The target is a DUF3873 domain-containing protein from Bacteroidota.

Target sequence: MATRMTINGVSTCTEAGTEKYEKFQTGIGRRRRTLVQYDYRHTDGELFSCVKPTLDECRAARDKWLTAKEGKEDKR

Starting nanobody, numbered sequentially along the chain: QLQLVESGGGLVQAGGSMRLSCAASGSISGYPMGWHRQAPGKQRELVAAIVRHATYYDDSVKGRFTISRDNTKNTVYLQMNSLKVEDTAVYYCARWASIYYGPDYWGQGTQVTVSS

Every structure and binding outcome described here is a computed prediction, and none has been measured.

## Variant 1: V51S

With V51S in the binder's CDR2, computed binding goes down sharply. The binder's Val51 rests against Phe24, Gln37 and Val51 of the target, a largely nonpolar patch well suited to a branched hydrocarbon. Serine is smaller and polar, so it probably covers this patch poorly, although the variant cannot be placed on the target reliably enough to tell. The starting design remains the incumbent, the best design so far and the base for the next variant.

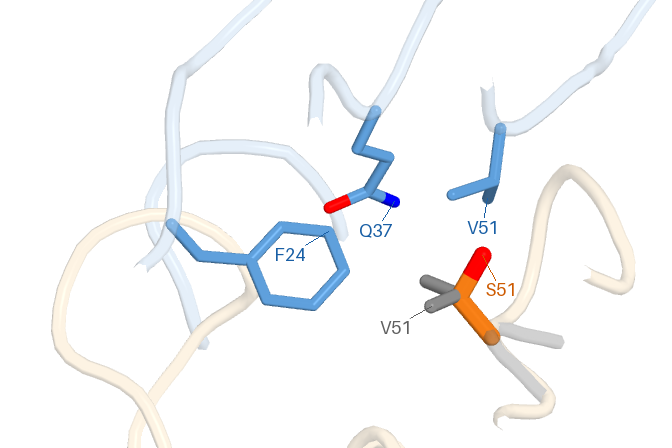
V51S laid onto the earlier pose, with the old side chain in gray, the new one in orange, and target residues Phe24, Gln37 and Val51 in blue. Each close-up shows one of several predicted models, with close polar atoms joined by dashes; the discussion ignores those that don't recur across predictions.

## Variant 2: Y56P+W96Y

Y56P+W96Y changes CDR2 and CDR3 together, and computed binding falls a long way. In the incumbent, Tyr56 lies across the target's Leu35, Val51 and Pro53, while Trp96 covers target Phe24 and Thr26 and hydrogen-bonds to the backbone of Gln25. Proline removes an aromatic ring and constrains the backbone, and tyrosine offers less surface than tryptophan. Either could be responsible, and the variant yields no trustworthy complex. Neither mutation is kept.

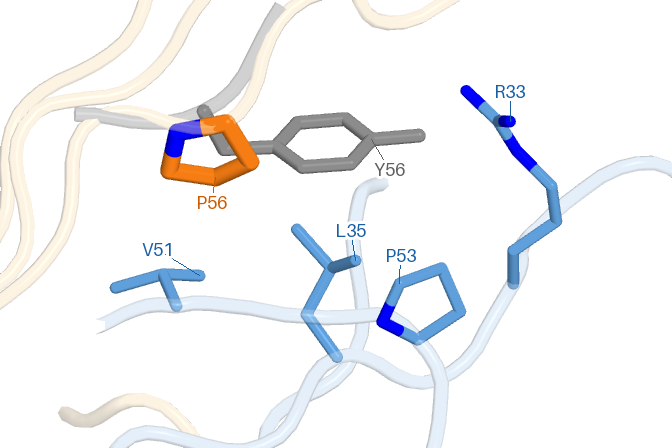
Y56P laid onto the earlier pose, beside target Arg33, Leu35, Val51 and Pro53.

## Variant 3: Y31V

Y31V, in CDR1, leaves computed binding about where it was. The binder's Tyr31 leans on Met1 at the very start of the target chain, whereas valine finds no lasting partner. Chain ends are often mobile, which may be why this contact appears to be worth so little. The incumbent stays.

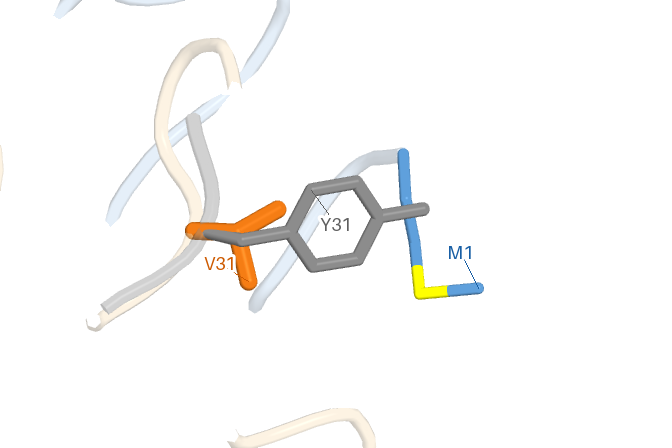
Y31V next to the target's Met1.

## Variant 4: R52F+G102Q

For R52F+G102Q, computed binding drops steeply. Arg52 in CDR2 forms a salt bridge with the target's Asp39, hydrogen-bonds to Thr6, Ser49 and the Met5 backbone, and presses against Thr6 and Ser11. Phenylalanine can supply neither the charge nor the side-chain hydrogen bonds. Gly102 in CDR3 only grazes target Gln25 and Gly27, but replacing a glycine can alter a loop's shape. Losing arginine is the likelier cause, though the pair does not isolate it and the variant has no dependable pose. Both mutations are dropped.

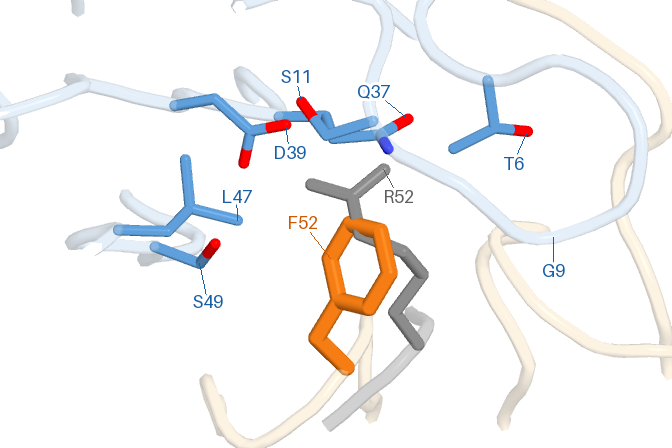
R52F among target residues including Thr6, Ser11, Asp39 and Ser49.

## Variant 5: P103S

P103S alters CDR3, and computed binding goes up. Pro103 sat against the target's Gly27, while serine makes no persistent contact. Elsewhere, the binder's His36 and Trp106 now meet Gly27 and its Tyr100 reaches target Arg4, although Trp96 loses its hydrogen bond to the Gln25 backbone. Removing the rigid proline may let nearby residues settle differently. This variant becomes the incumbent.

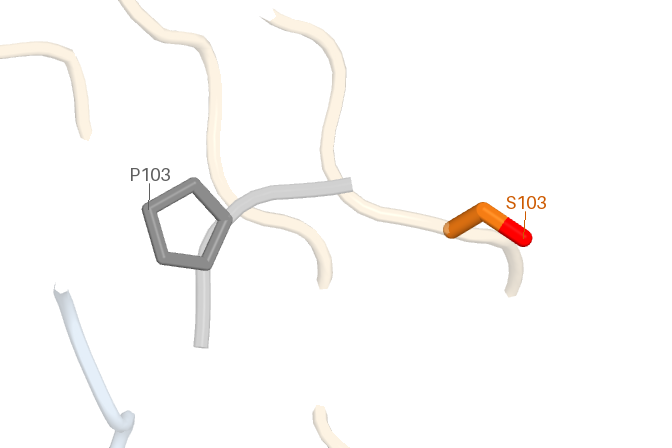
P103S with the old binder laid onto the new pose, and no target residue near enough to be drawn.

## Variant 6: G30S

Computed binding holds steady with G30S in CDR1. Gly30 only brushes the target's Ala2, Thr3 and Thr6. Serine fits against Thr6 and hydrogen-bonds to the backbone of Asn8 and Gly9, while the binder's Tyr31 loses its packing against target Met1. The changes may offset each other, and new hydrogen bonds often bring little because they replace bonds to water. The incumbent keeps Gly30.

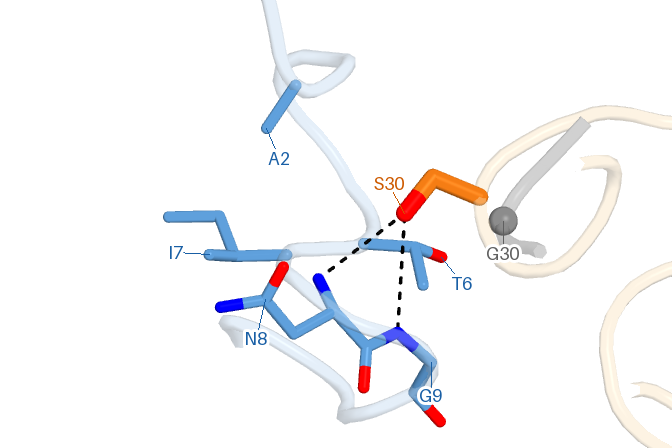
G30S beside target Ala2 and the loop from Thr6 to Gly9.

## Variant 7: A54Y+W96E

A54Y+W96E sends computed binding far down. Ala54 in CDR2 nestles against the target's Ser49 and Cys50, and the much larger tyrosine retains only Ser49. Glu96 still meets target Phe24 and Thr26 and adds a hydrogen bond to Thr26. Among other shifts, the binder's His36 trades Gly27 for a hydrogen bond to Thr26, and Arg52 loses its bond to the Met5 backbone. Crowding at position 54 and a charge beside Phe24 are both plausible causes. The incumbent is unchanged.

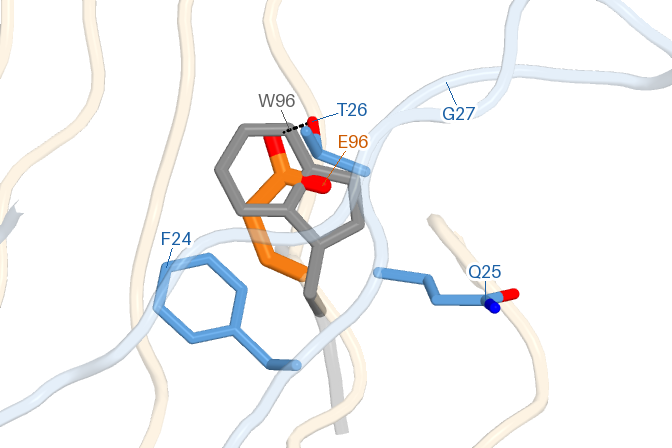
W96E with target Phe24, Gln25, Thr26 and Gly27.

## Variant 8: P32D+Y56S

P32D+Y56S brings a large fall in computed binding. The incumbent's Pro32, in CDR1, touches target Thr3 and Phe24. Its Tyr56 covers Leu35, Val51 and Pro53 of the target and hydrogen-bonds to Arg33. Both mutations put small polar groups where rings met nonpolar surface, a likely cost. No reliable complex emerges, however, and their effects cannot be separated. The variant is set aside.

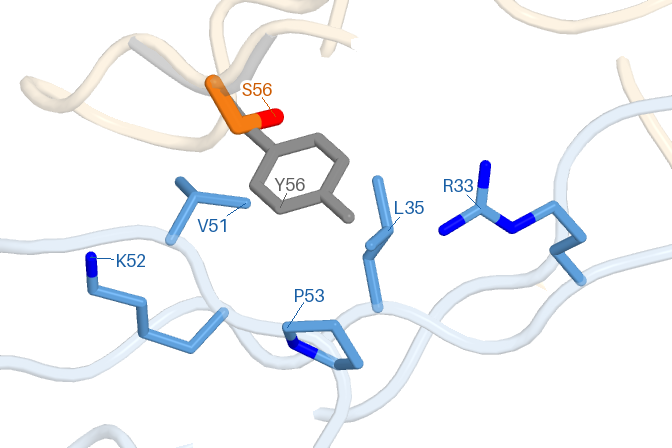
Y56S laid onto the earlier pose, near target Arg33, Leu35, Val51 and Pro53.

## Variant 9: Y31Q

After Y31Q, computed binding is essentially unchanged. In this incumbent, Tyr31 lies against the target's Met1 and Ala2 and hydrogen-bonds to the Met1 backbone. Glutamine merely skims Thr3, and the binder's Tyr100 also lets go of target Arg4. These contacts near the target's N-terminus seem dispensable, but giving them up brings no gain, so Tyr31 stays.

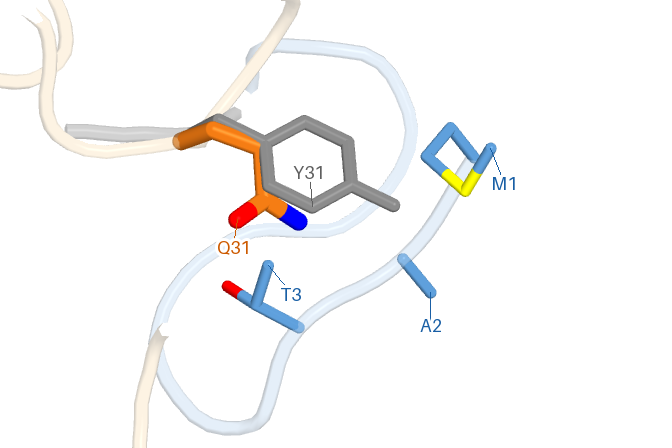
Y31Q beside target Met1, Ala2 and Thr3.

## Variant 10: Y31M

Y31M makes no appreciable difference to computed binding. Methionine gives up tyrosine's contacts with target Met1 and Ala2 and only just reaches Thr3. Branched, polar and flexible nonpolar replacements have now all fared alike, suggesting that this side chain contributes little. The incumbent stands.

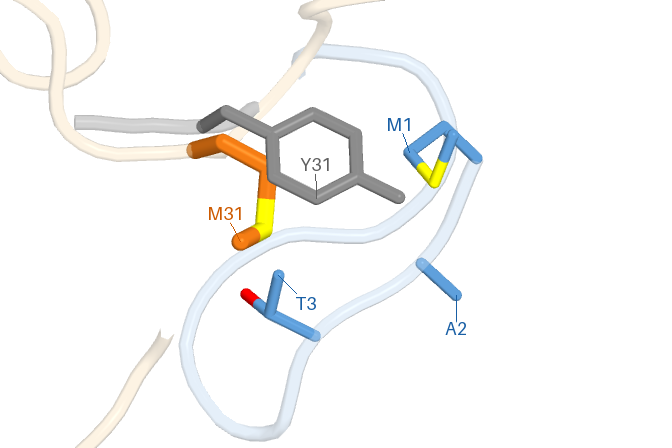
Y31M with the target's first residues, Met1, Ala2 and Thr3.

## Variant 11: A54W

With A54W, computed binding goes down by a wide margin. Tryptophan leaves alanine's place against target Ser49 and Cys50 and lies on the target's Val51 instead. The binder's Tyr56 loses Leu35, and its His36 loses contact with Thr26 and a hydrogen bond to the Gly27 backbone. This single mutation suggests that position 54 lacks room for a large ring, which would also fit the result of A54Y+W96E. Ala54 is retained.

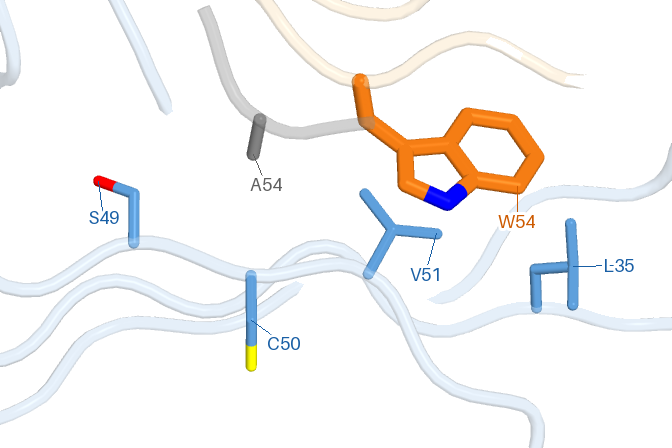
A54W with target Leu35, Ser49, Cys50 and Val51.

## Variant 12: G30S+I99T

G30S+I99T pairs mutations in CDR1 and CDR3, and computed binding rises. Where glycine made only glancing contact, Ser30 sits against target Ala2 and Thr6, hydrogen-bonds to the backbone of Asn8 and Gly9, and uses its own backbone to bond with Thr3. Ile99 hardly reached target Lys23 in the incumbent, whereas the smaller, more polar threonine rests against Glu22.

G30S alone was neutral on the same incumbent, so I99T appears necessary for the gain, perhaps because threonine better suits this charged edge of the target. Whether it would help without Ser30 is untested. The new incumbent carries G30S+I99T+P103S.

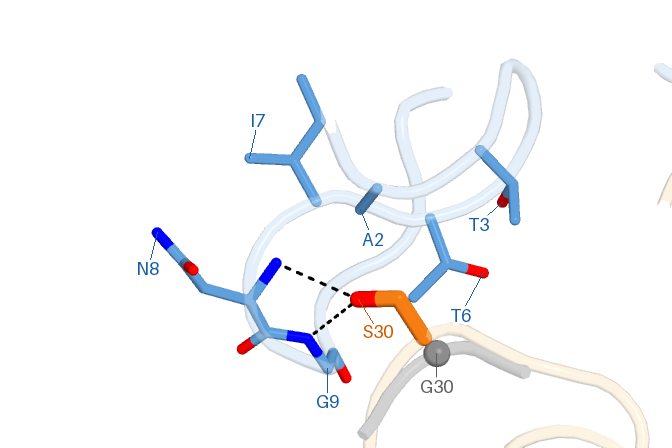
G30S with target Ala2, Thr3 and the stretch from Thr6 to Gly9.

## Variant 13: S30T+A54Y

Under S30T+A54Y, computed binding falls heavily. Threonine keeps a hydroxyl but adds a methyl group where Ser30 fits against the target's loop around Thr6, Asn8 and Gly9. Tyrosine again brings bulk to alanine's site by target Ser49 and Cys50. The earlier results cast suspicion on position 54, but S30T is not tested alone, and the variant's placement is too uncertain to interpret. Neither is carried forward.

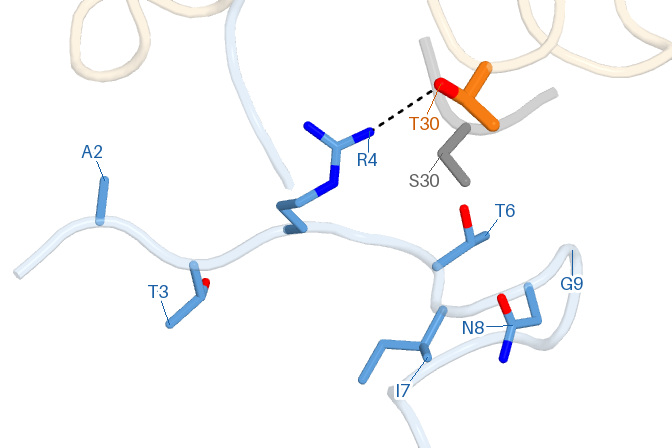
S30T near target residues including Thr3, Thr6, Asn8 and Gly9.

## Variant 14: W96D

Computed binding stays level with W96D. Aspartate, like tryptophan, contacts the target's Phe24 and Thr26, and it adds a hydrogen bond to Thr26. The binder's Ala97 gains a backbone-to-backbone bond with Gln25, Glu45 reaches Arg31, His36 shifts from Gly27 to bond with Thr26, and Ser98 loses Thr3. The new polar contacts may compensate for the missing ring. Tolerance of an acid here also points toward A54Y as the main problem in A54Y+W96E, though aspartate and glutamate need not behave alike. The incumbent keeps Trp96.

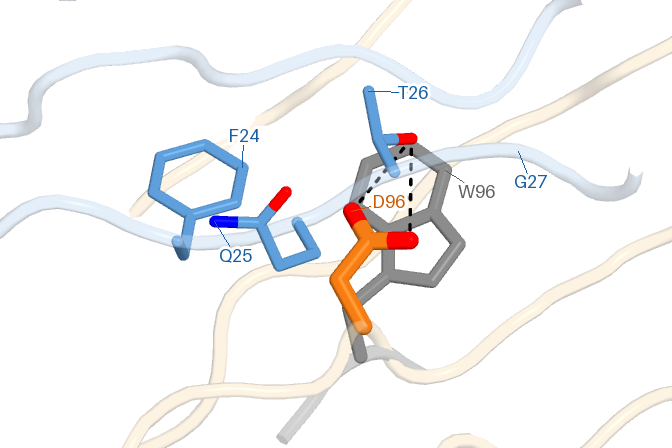
W96D against the target segment from Phe24 to Gly27.

## Variant 15: R52S

R52S lowers computed binding drastically. Serine is too short to replace arginine's salt bridge with target Asp39 or its hydrogen bonds to Thr6, Ser49 and the Met5 backbone, and it makes only faint contact with Thr6 and Gln37. The binder's Ser30 also slips off Ala2 and Thr6, and new bonds between its Ser98 and target Met1 evidently do not compensate. With no accompanying mutation, the loss traces to replacing Arg52, which is kept.

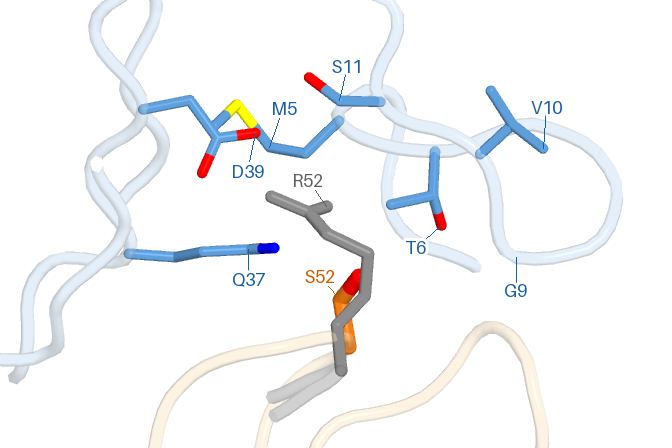
R52S among target residues including Met5, Thr6, Gln37 and Asp39.

## Variant 16: S103P

S103P restores the original proline, and computed binding goes up. Ser103 had no stable partner, and proline only grazes the target's Gln25. The larger changes are in the binder's framework: Arg44 gains a backbone-to-backbone hydrogen bond with target Ile28, and Glu45 settles against Arg31. Against that, Lys42 brings a like charge near Arg31, Pro32 loses Phe24, and His36 no longer presses on Thr26 or Gly27.

Removing this proline helped earlier, so neither residue is inherently preferable. Its effect may depend on Ser30 and Thr99, or partly reflect variation between predictions, and the local contacts do not explain the reversal. This variant becomes the incumbent.

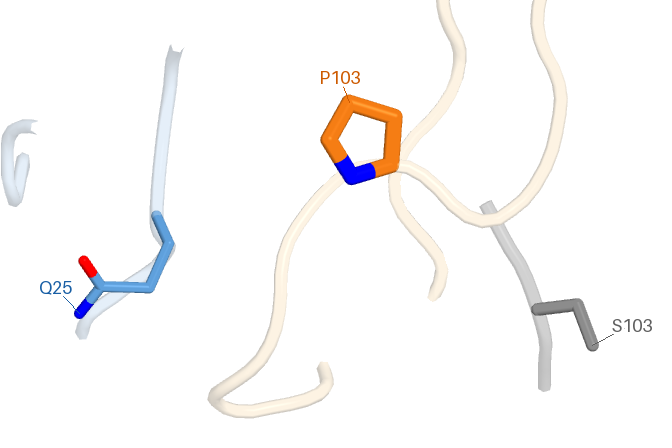
S103P near target Gln25, with the old binder laid onto the new pose.

## Variant 17: R52N

With R52N, computed binding goes far down. Asparagine can form hydrogen bonds, but it lacks arginine's reach and charge and scarcely meets target Thr6 and Gly9. The Asp39 salt bridge and the surrounding hydrogen bonds disappear, and the binder's Ser30 loses contacts with Ala2 and Thr3, although Thr99 regains Glu22. Polarity alone seems insufficient at position 52, and the incumbent stays.

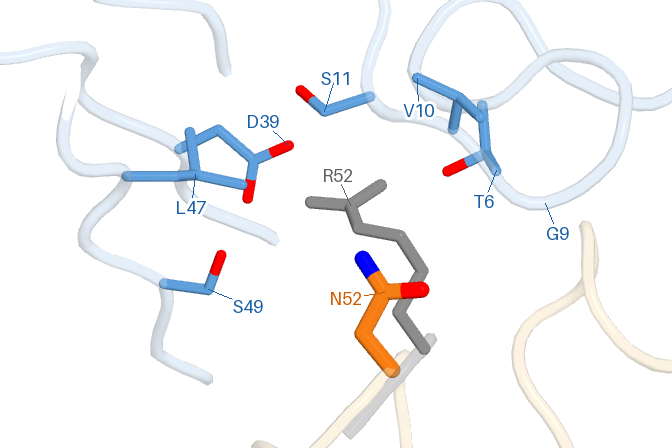
R52N with target residues including Thr6, Gly9, Asp39 and Ser49.

## Variant 18: S30A

S30A leaves computed binding much the same. Alanine gives up serine's hydrogen bonds to the backbone of target Met1, Asn8 and Gly9. It still fits against Ala2 and Thr6, touches Met1, and keeps the bond from its own backbone to Thr3. The hydroxyl therefore appears to add little. Ser30 remains in place.

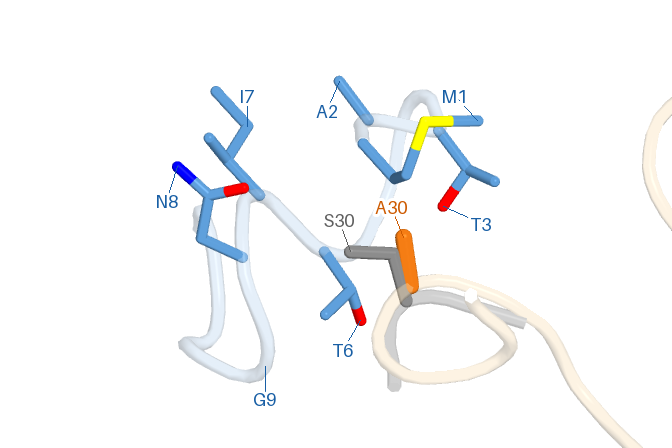
S30A beside target Met1 to Thr3 and Thr6 to Gly9.

## The resulting design

The best design overall is variant 16, which differs from the start only by G30S+I99T, since position 103 has returned to proline. Its computed binding is far above that of the starting nanobody, and its interface is predicted with confidence.

Final sequence: QLQLVESGGGLVQAGGSMRLSCAASGSISSYPMGWHRQAPGKQRELVAAIVRHATYYDDSVKGRFTISRDNTKNTVYLQMNSLKVEDTAVYYCARWASTYYGPDYWGQGTQVTVSS

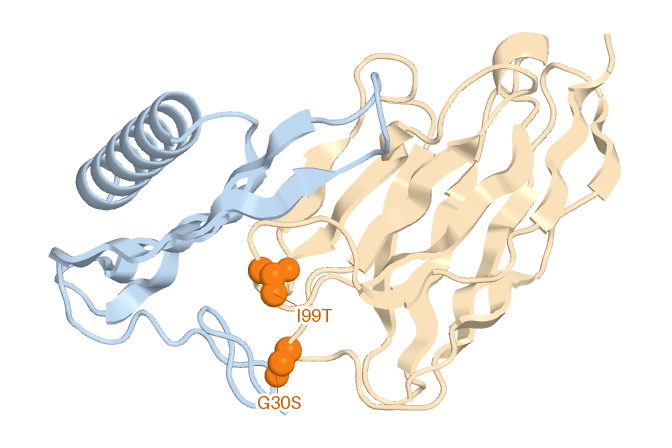
The final complex, with the target in pale blue, the binder in pale orange, and the changed side chains Ser30 and Thr99 as orange spheres.

## What this target wants

Above all, the predictions favor preserving the binder's CDR2. Position 52 calls for arginine, whose length, charge and hydrogen-bond donors engage the target's Asp39, Thr6, Ser49 and Met5 backbone together. Position 51 favors a nonpolar side chain such as valine against target Gln37 and Val51, and position 54 a small one against Ser49 and Cys50. An aromatic ring at 56, over target Leu35, Val51 and Pro53, is probably valuable too, though it was only replaced alongside other mutations.

The predicted gains come from around this core. The favored combination is a small residue at 30, serine or alanine, with threonine at 99, and in that setting proline at 103. Position 31 accepts varied side chains, and position 96 takes aspartate as well as tryptophan. The framework also contributes contacts, with His36, Gln43 to Leu46 and Trp106 lying along the target's Thr26 to Arg31, but none of these binder residues was mutated.

The predictions argue against shortening and neutralizing Arg52, putting a small polar residue at 51, or placing a bulky ring at 54.